# Side-chain changes in a minibinder against an archaeal DUF1805 protein

The surface this binder covered on its target, a DUF1805 domain-containing protein from Archaea, consisted of largely hydrophobic strands, neighboring loops and a short stretch of helix. The 89-residue binder lay across it with two helices.

Target sequence: MLVEQVYLENGCALGLKLDMEHAPLLVIRAKKGFVMCGYLNMEVANKLGDVAVRVTGVKSFEDVLNAKAVDVSEAAKKLGITAGMTAKDALNKMI

Starting binder: SKLLMYLEREKELRQEMAKATADFVGELNKHMKFLKKIVEEGKAPSEKELKEIKRIEKELIREYKKYVKREREIEKELKKVIEKIKKAQ

The two are predicted to dock like this:
């Protein structure tokens, strides 16, 4: 597992890269929420009140930061995060 | 009645989805304080810390695979139950 600080304009987040058989599972966690690739049930995340953003097609923390949000929880929308926003911009709103 | 039985089953399946998702997100959050501390120290991890990081990785991979598998199973069952509800109305 690779664990790194991810530096943003408004602070730092914690990046996790889990080495899996076919593609890594990448998670970047900020104070208020997180961005991840892979599977997350967003309907349930909405009911739980999680600030969550999904991205796809990523293999590194840099890929995640440049990727556009394909799915955004309702709690994340309340922070001004929208689908199509870069994960970097979304994470800056979660600091 | 059959309709009531199917409605109760749908409720149970949605509760299981909620539990599976909450368990996985809980596992992600469980280790963040420890991992954040290691990264913020700015030093190479000790041998003991490296063993714990490796243990945490194995646990997170196992819990993620379990989560995805359980969600797929529930989704299949839920689709079947929803179709039965539609036919019983």
């Amino acid at each position: 597992m690779l664990v790194e600080q991810v530096y943003l304009e408004n602070g730092c987040a914690l990046g996790l890269k889990l080495d899996m058989e076919h593609a890594p599972l990448l998670v970047i966690r900020a104070k208020k929420g997180f961005v991840m690739c892979g599977y997350l049930n967003m309907e349930v995340a909405n009911k739980l009140g999680d600030v969550a953003v999904r991205v796809t097609g990523v293999k590194s923390f840099e890929d995640v930061l440049n990727a556009k949000a394909v799915d955004v929880s309702e709690a994340a929308k309340k922070l001004g995060i929208t689908a199509g926003m870069t994960a970097k911009d979304a994470l800056n709103k979660m600091i | 009645s059959k309709l009531l039985m199917y409605l109760e089953r749908e409720k149970e399946l949605r509760q299981e989805m909620a539990k599976a998702t909450a368990d996985f997100v809980g596992e992600l959050n469980k280790h963040m304080k420890f991992l954040k501390k290691i990264v913020e120290e700015g030093k190479a991890p000790s041998e003991k810390e490296l063993k714990e990081i490796k243990r945490i990785e194995k646990e997170l991979i196992r819990e993620y695979k379990k989560y995805v598998k359980r969600e797929r199973e529930i989704e299949k069952e839920l689709k079947k139950v929803i179709e039965k509800i539609k036919k019983a109305q």

Every structure and binding effect described here came from computation, not experiment. Each trial was made on the incumbent, meaning the best design so far, and compared with it.

## Trial 1: E to D at position 57

The binder's E57, in helix 2, lay against the target's M1 and hydrogen-bonded to the backbone of M1 and D19, close to D19's negative charge. Against the incumbent, D gave far weaker predicted binding.

D57 kept the M1 interactions but no longer reached D19, and the binder's I53 came off M1. The shorter side chain may have altered the local fit, though these contacts hardly explained so large a drop.

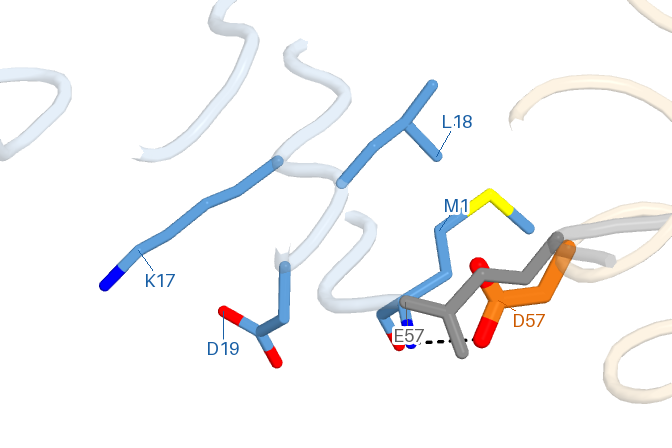
E to D at position 57 beside target M1, L18 and D19, with the old side chain gray, the new one orange and target residues blue. Only one of the repeated predictions is pictured each time, with dashes for its possible hydrogen bonds; the description keeps to bonds found in a majority of the models.

## Trial 2: M to I at position 17

The binder's M17, in helix 1, only grazed the target's N41 and V44. With I there, predicted affinity fell steeply.

No reliable bound structure emerged. Isoleucine branches near the backbone and may have suited this helical site poorly, but the faint original contacts offered little explanation.

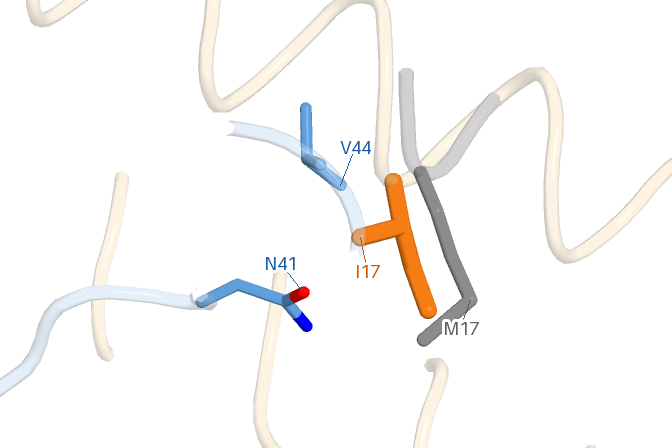
M to I at position 17, near target N41 and V44.

## Trial 3: E to G at position 71

The binder's E71, in helix 2, rested on the target's Y39 and hydrogen-bonded to Y39 and N41. The change was expected to improve binding, and it was carried forward.

G71 bonded to Y39 through its backbone. The binder's M17 and A18 settled against the target's V44, while its E57 lost the bond to D19. Removing the side chain probably let the binder sit closer to the Y39 loop.

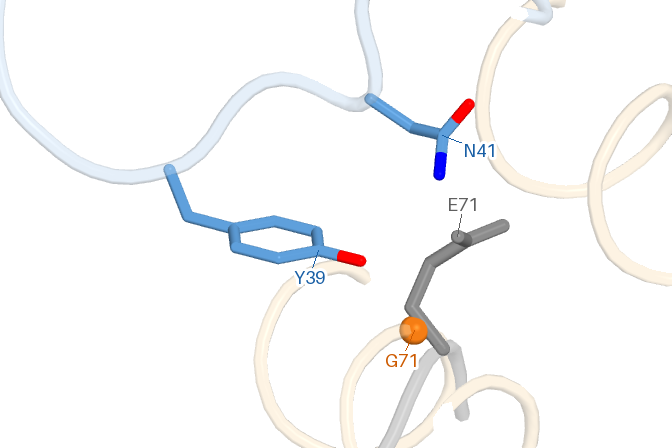
E to G at position 71, with target Y39 and N41.

## Trial 4: L to Q at position 28

The binder's L28, in helix 1, sat against the target's strand residue V27. Between Q and the incumbent, the predicted advantage went to the incumbent.

Q28 traded that contact for a hydrogen bond to the target's R29. The binder's E57 regained its D19 bond, but its V25 left the target's F34. The polar gains apparently did not repay the lost hydrophobic packing.

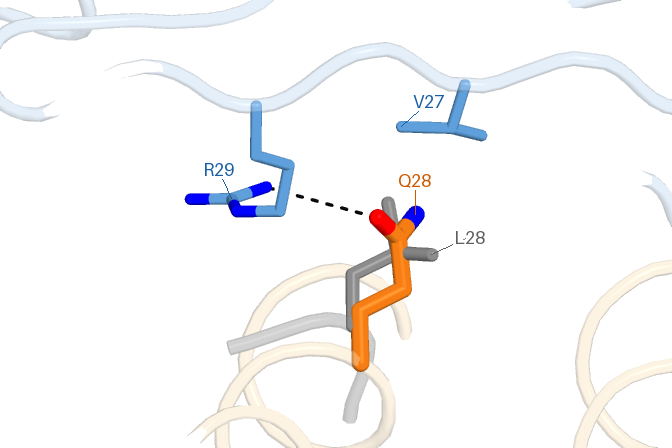
L to Q at position 28, with target V27 and R29.

## Trial 5: Y to L at position 64

The binder's Y64, in helix 2, nestled against the target's M20 and L25 and hydrogen-bonded to the backbone of Y39. With L in its place, modelled affinity dropped sharply.

The complex could not be modelled with confidence. Leucine is hydrophobic but lacks tyrosine's reach and hydroxyl, so it probably could not bridge those sites.

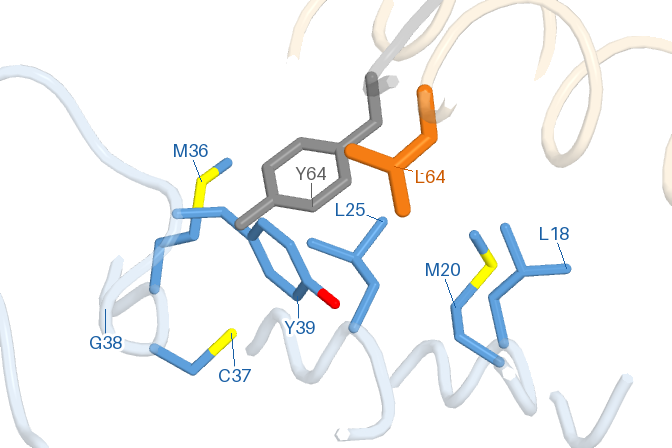
Y to L at position 64, among target M20, L25 and Y39.

## Trial 6: R to S at position 14, E to Q at 57, V to Q at 68

The binder's R14 formed a salt bridge with the target's E43, its E57 engaged M1, and its V68 leaned on Y39. Together, the changes were expected to weaken binding greatly.

No dependable pose resulted. Removing a salt bridge and putting a polar group against an aromatic ring were both plausible costs, but neither was tested alone.

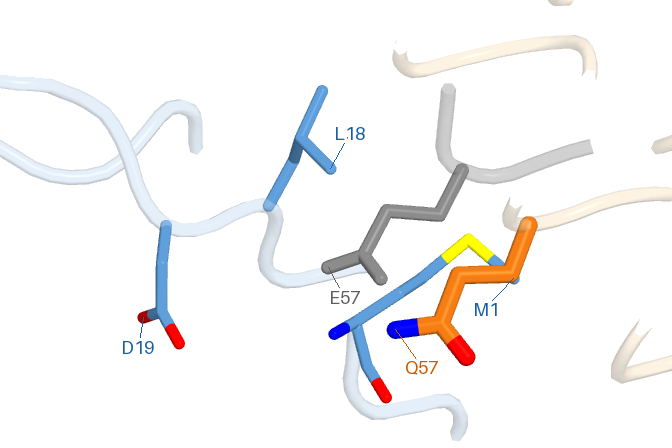
E to Q at position 57, near target M1, L18 and D19.

## Trial 7: K to D at position 33

The binder's K33, in helix 1, had no consistent contact with the target. In predicted binding, D had the advantage over the incumbent and replaced it.

D33 formed a salt bridge with the target's R29, and the binder's N29 added a backbone hydrogen bond to that arginine. Turning a nearby positive charge negative likely outweighed the packing lost between binder F24 and target M36, and between binder V25 and target F34.

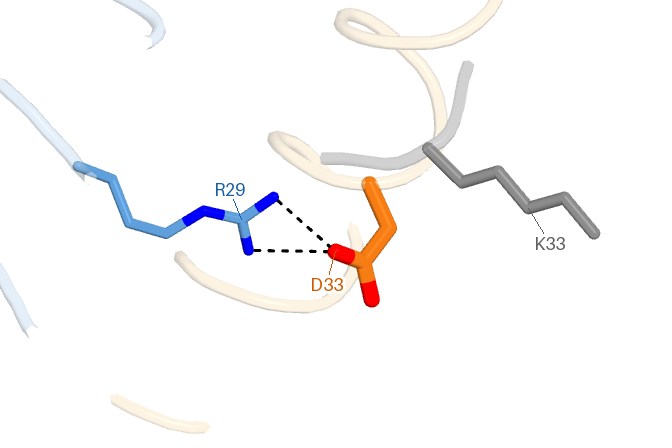
K to D at position 33, with target R29.

## Trial 8: M to F at position 32

The binder's M32, in helix 1, spread across the target's L14, L16, V27 and R29. With F there, computed affinity slipped.

F32 retained the other contacts but missed L14. A rigid ring probably followed this strand surface less well than flexible methionine.

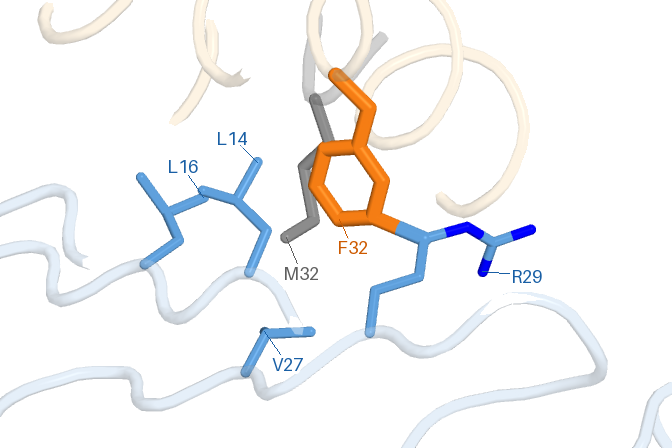
M to F at position 32, over target L14, L16, V27 and R29.

## Trial 9: Y to T at position 64

The binder's Y64 still linked the target's M20 and L25 with the Y39 backbone. T was expected to weaken binding substantially.

T64 reached only M20. The binder's G71 and E75 also lost their hydrogen bonds to Y39, and helix 1 contacts shifted. Threonine has a hydroxyl, but it was presumably too short to hold the Y39 loop.

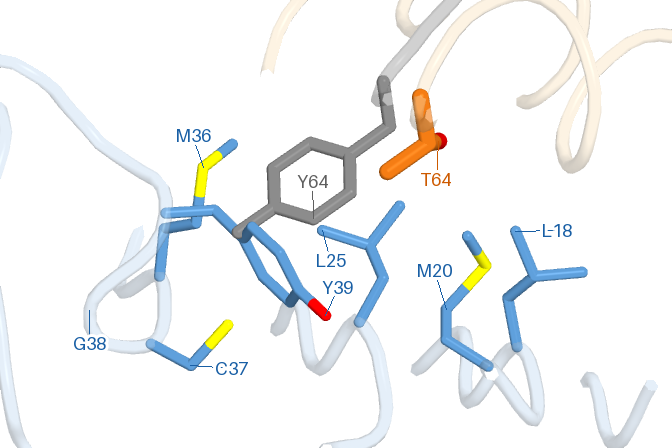
Y to T at position 64, among target M20, L25 and Y39.

## Trial 10: A to G at position 22, L to F at 60, Y to T at 64

The binder's A22 brushed the target's L48, its L60 rested on L18, and its Y64 spanned M20, L25 and Y39. The predicted comparison favored the incumbent by a wide margin.

The binder's placement became uncertain. T64 had already been costly alone and could account for this, and the larger ring at 60 brought no evident rescue.

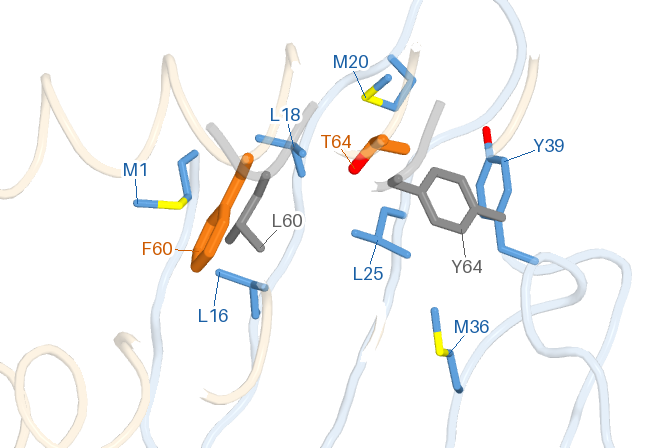
Y to T at position 64 and L to F at 60, with target L18, M20, L25 and Y39.

## Trial 11: M to L at position 17, V to I at 25, I to L at 53

The binder's M17 lay against the target's N41 and V44, its V25 skimmed L40 and D50, and its I53 skimmed M1. With these changes, predicted affinity declined.

L17 kept the same partners, I25 met the target's F34 and L40, and L53 met M1. Binder A22 and F24 also gained packing, while binder L35 left M1. These mostly added contacts did not explain the decline.

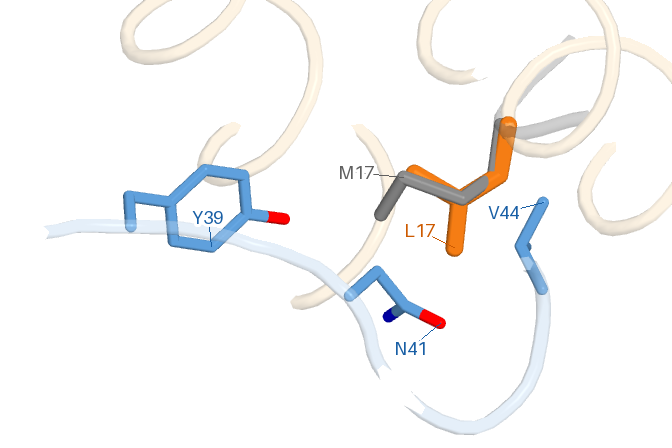
M to L at position 17, near target Y39, N41 and V44.

## Trial 12: M to R at position 32

The binder's M32 covered the target's L14, L16, V27 and R29. R was expected to weaken binding severely.

R32 gave up that packing and brought a positive charge close to the target's R29. Binder A18, L28 and N29 lost interactions too. Repulsion probably compounded the loss of hydrophobic cover.

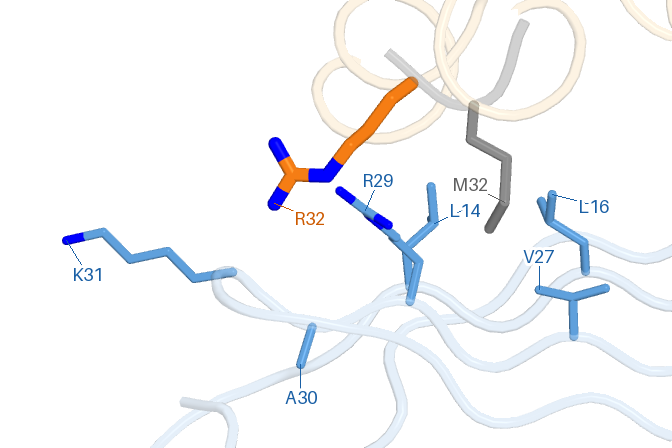
M to R at position 32, with target L14, L16, V27 and R29.

## Trial 13: E to Q at position 40, R to Y at 72, E to D at 75

The binder's E40 lightly touched the target's Q5. Its R72 and E75 both lay against Y39, with E75 hydrogen-bonding to Y39 and N41. The incumbent held a large predicted advantage over this variant.

Q40 and Y72 kept the old contacts, and binder I56 gained one with M1, but D75 retained only the Y39 hydrogen bond. Its shorter reach may have mattered, although no change was isolated.

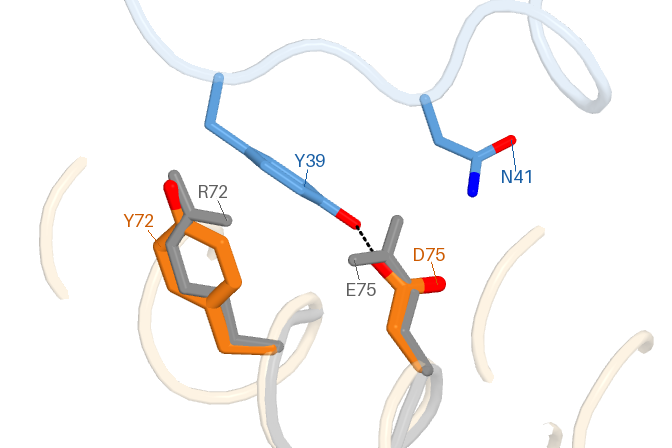
E to D at position 75 and R to Y at 72, with target Y39 and N41.

## Trial 14: T to Y at position 21, K to E at 36, E to D at 57

The binder's T21 touched the target's V44, its K36 grazed L14 and R29, and its E57 engaged M1. With the three changes, predicted affinity climbed, and all were carried forward.

Y21 stretched across the target's L40, V44, A45, L48 and D50, hydrogen-bonding to D50. E36 lay against L14 and formed a salt bridge with R29. D57 kept the M1 interactions, now joined by binder I53 and I56, while binder I61 replaced K65 against M20.

Broader hydrophobic cover and better charge pairing were plausible reasons, but the credit belonged to the set. D57 had fared badly alone in trial 1, so its cost was either outweighed here or dependent on its surroundings.

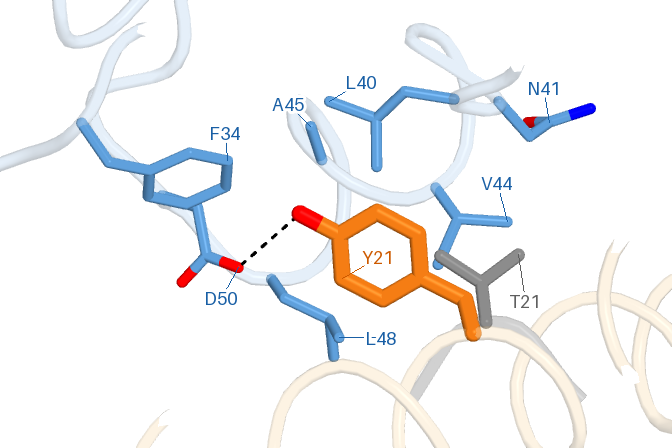
T to Y at position 21, with target L40, V44, A45, L48 and D50.

## Trial 15: G to V at position 71

The binder's G71 hydrogen-bonded through its backbone to the target's Y39. V was expected to weaken binding.

V71 pressed against Y39, but the backbone bond disappeared. Since glycine had also outperformed glutamate, leaving room for Y39 seemed to matter more than touching it with a side chain.

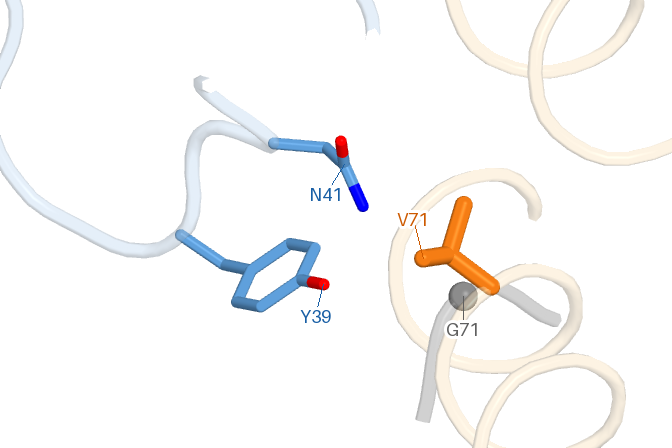
G to V at position 71, with target Y39 and N41.

## Trial 16: D to G at position 33, I to V at 53, R to Y at 72

The binder's D33 paired with the target's R29, its I53 rested on M1, and its R72 lay along Y39. In computed binding, the incumbent came out ahead.

G33 lost the salt bridge, V53 scarcely reached M1, and Y72 stayed against Y39. Helix 1 packing was reshuffled, and binder N29 lost its backbone bond to R29. A looser hold on R29 would fit trial 7, though the other changes may have contributed.

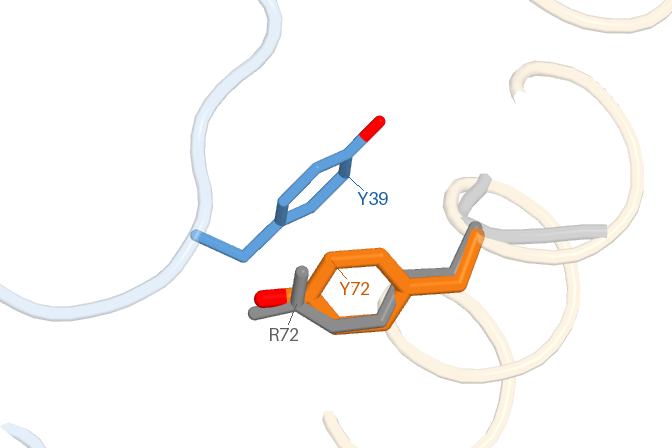
R to Y at position 72, beside target Y39.

## Trial 17: L to E at position 7, E to P at 47, R to G at 72

The binder's L7 and E47 made no lasting target contact, while its R72 lay along the target's Y39. Predicted affinity was roughly preserved, and the incumbent stayed.

E7 and P47 remained off the interface, and G72 only brushed Y39. The arginine's contact seemed dispensable, at least in this combination.

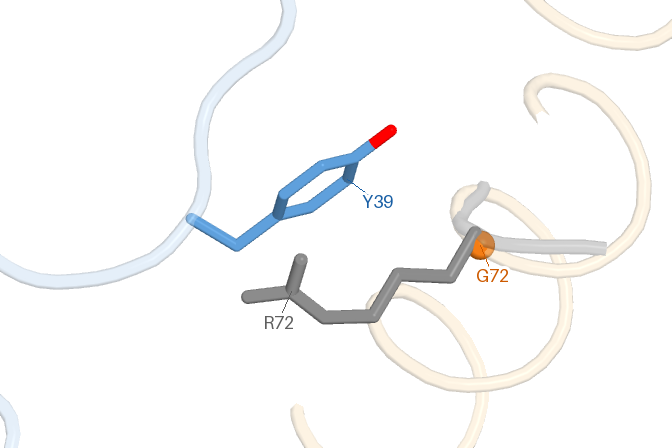
R to G at position 72, beside target Y39.

## Trial 18: A to K at position 18

The binder's A18, in helix 1, touched the target's V44. K was expected to leave binding about as it was, and was not kept.

K18 reached both V44 and L48 but formed no salt bridge. The site apparently had room for a long side chain without rewarding it.

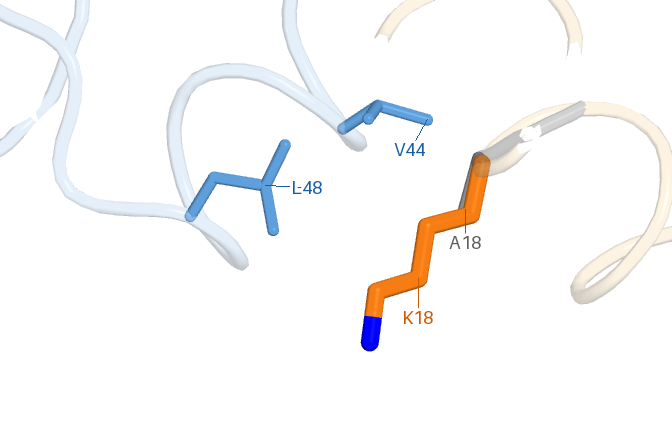
A to K at position 18, with target V44 and L48.

## The final design

The best design came from trial 14, with a confidently modelled interface and far stronger predicted binding than the start. It carried T to Y at position 21, K to D at 33, K to E at 36, E to D at 57 and E to G at 71.

Final binder: SKLLMYLEREKELRQEMAKAYADFVGELNKHMDFLEKIVEEGKAPSEKELKEIKRIDKELIREYKKYVKRGREIEKELKKVIEKIKKAQ

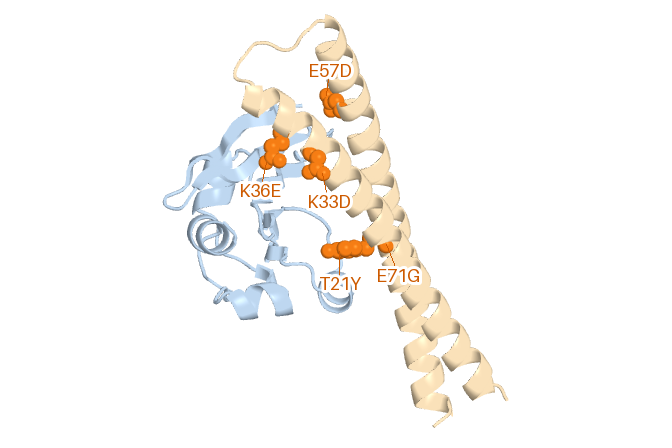
The final complex, with the target pale blue, the binder pale orange and side chains that differ from the start as orange spheres.

## What this target wants from a binder

Around the target's Y39 loop, the predictions favored tyrosine at binder position 64, long enough to join hydrophobic packing to a backbone hydrogen bond, and glycine at 71, leaving room for a close approach. Over the strands, they favored leucine at 28 and flexible methionine at 32. Beside the target's R29, they favored an acid at 33.

An acid at 36 and tyrosine at 21, covering the target's V44 to D50 patch, belonged to the best design but were only tested together and alongside D57. The binder's R14 and E75 supplied polar contacts, and its L35, V39, L60, I61, Y67 and V68 supplied packing, though their individual worth was not established.

The predictions disfavored shorter side chains at 64, valine or glutamate at 71, glutamine at 28, a ring or especially a positive charge at 32, isoleucine at 17, and aspartate at 57 as a lone change to the starting design. Added contacts did not reliably improve predicted binding, which seemed to depend more on matching each patch in shape and charge.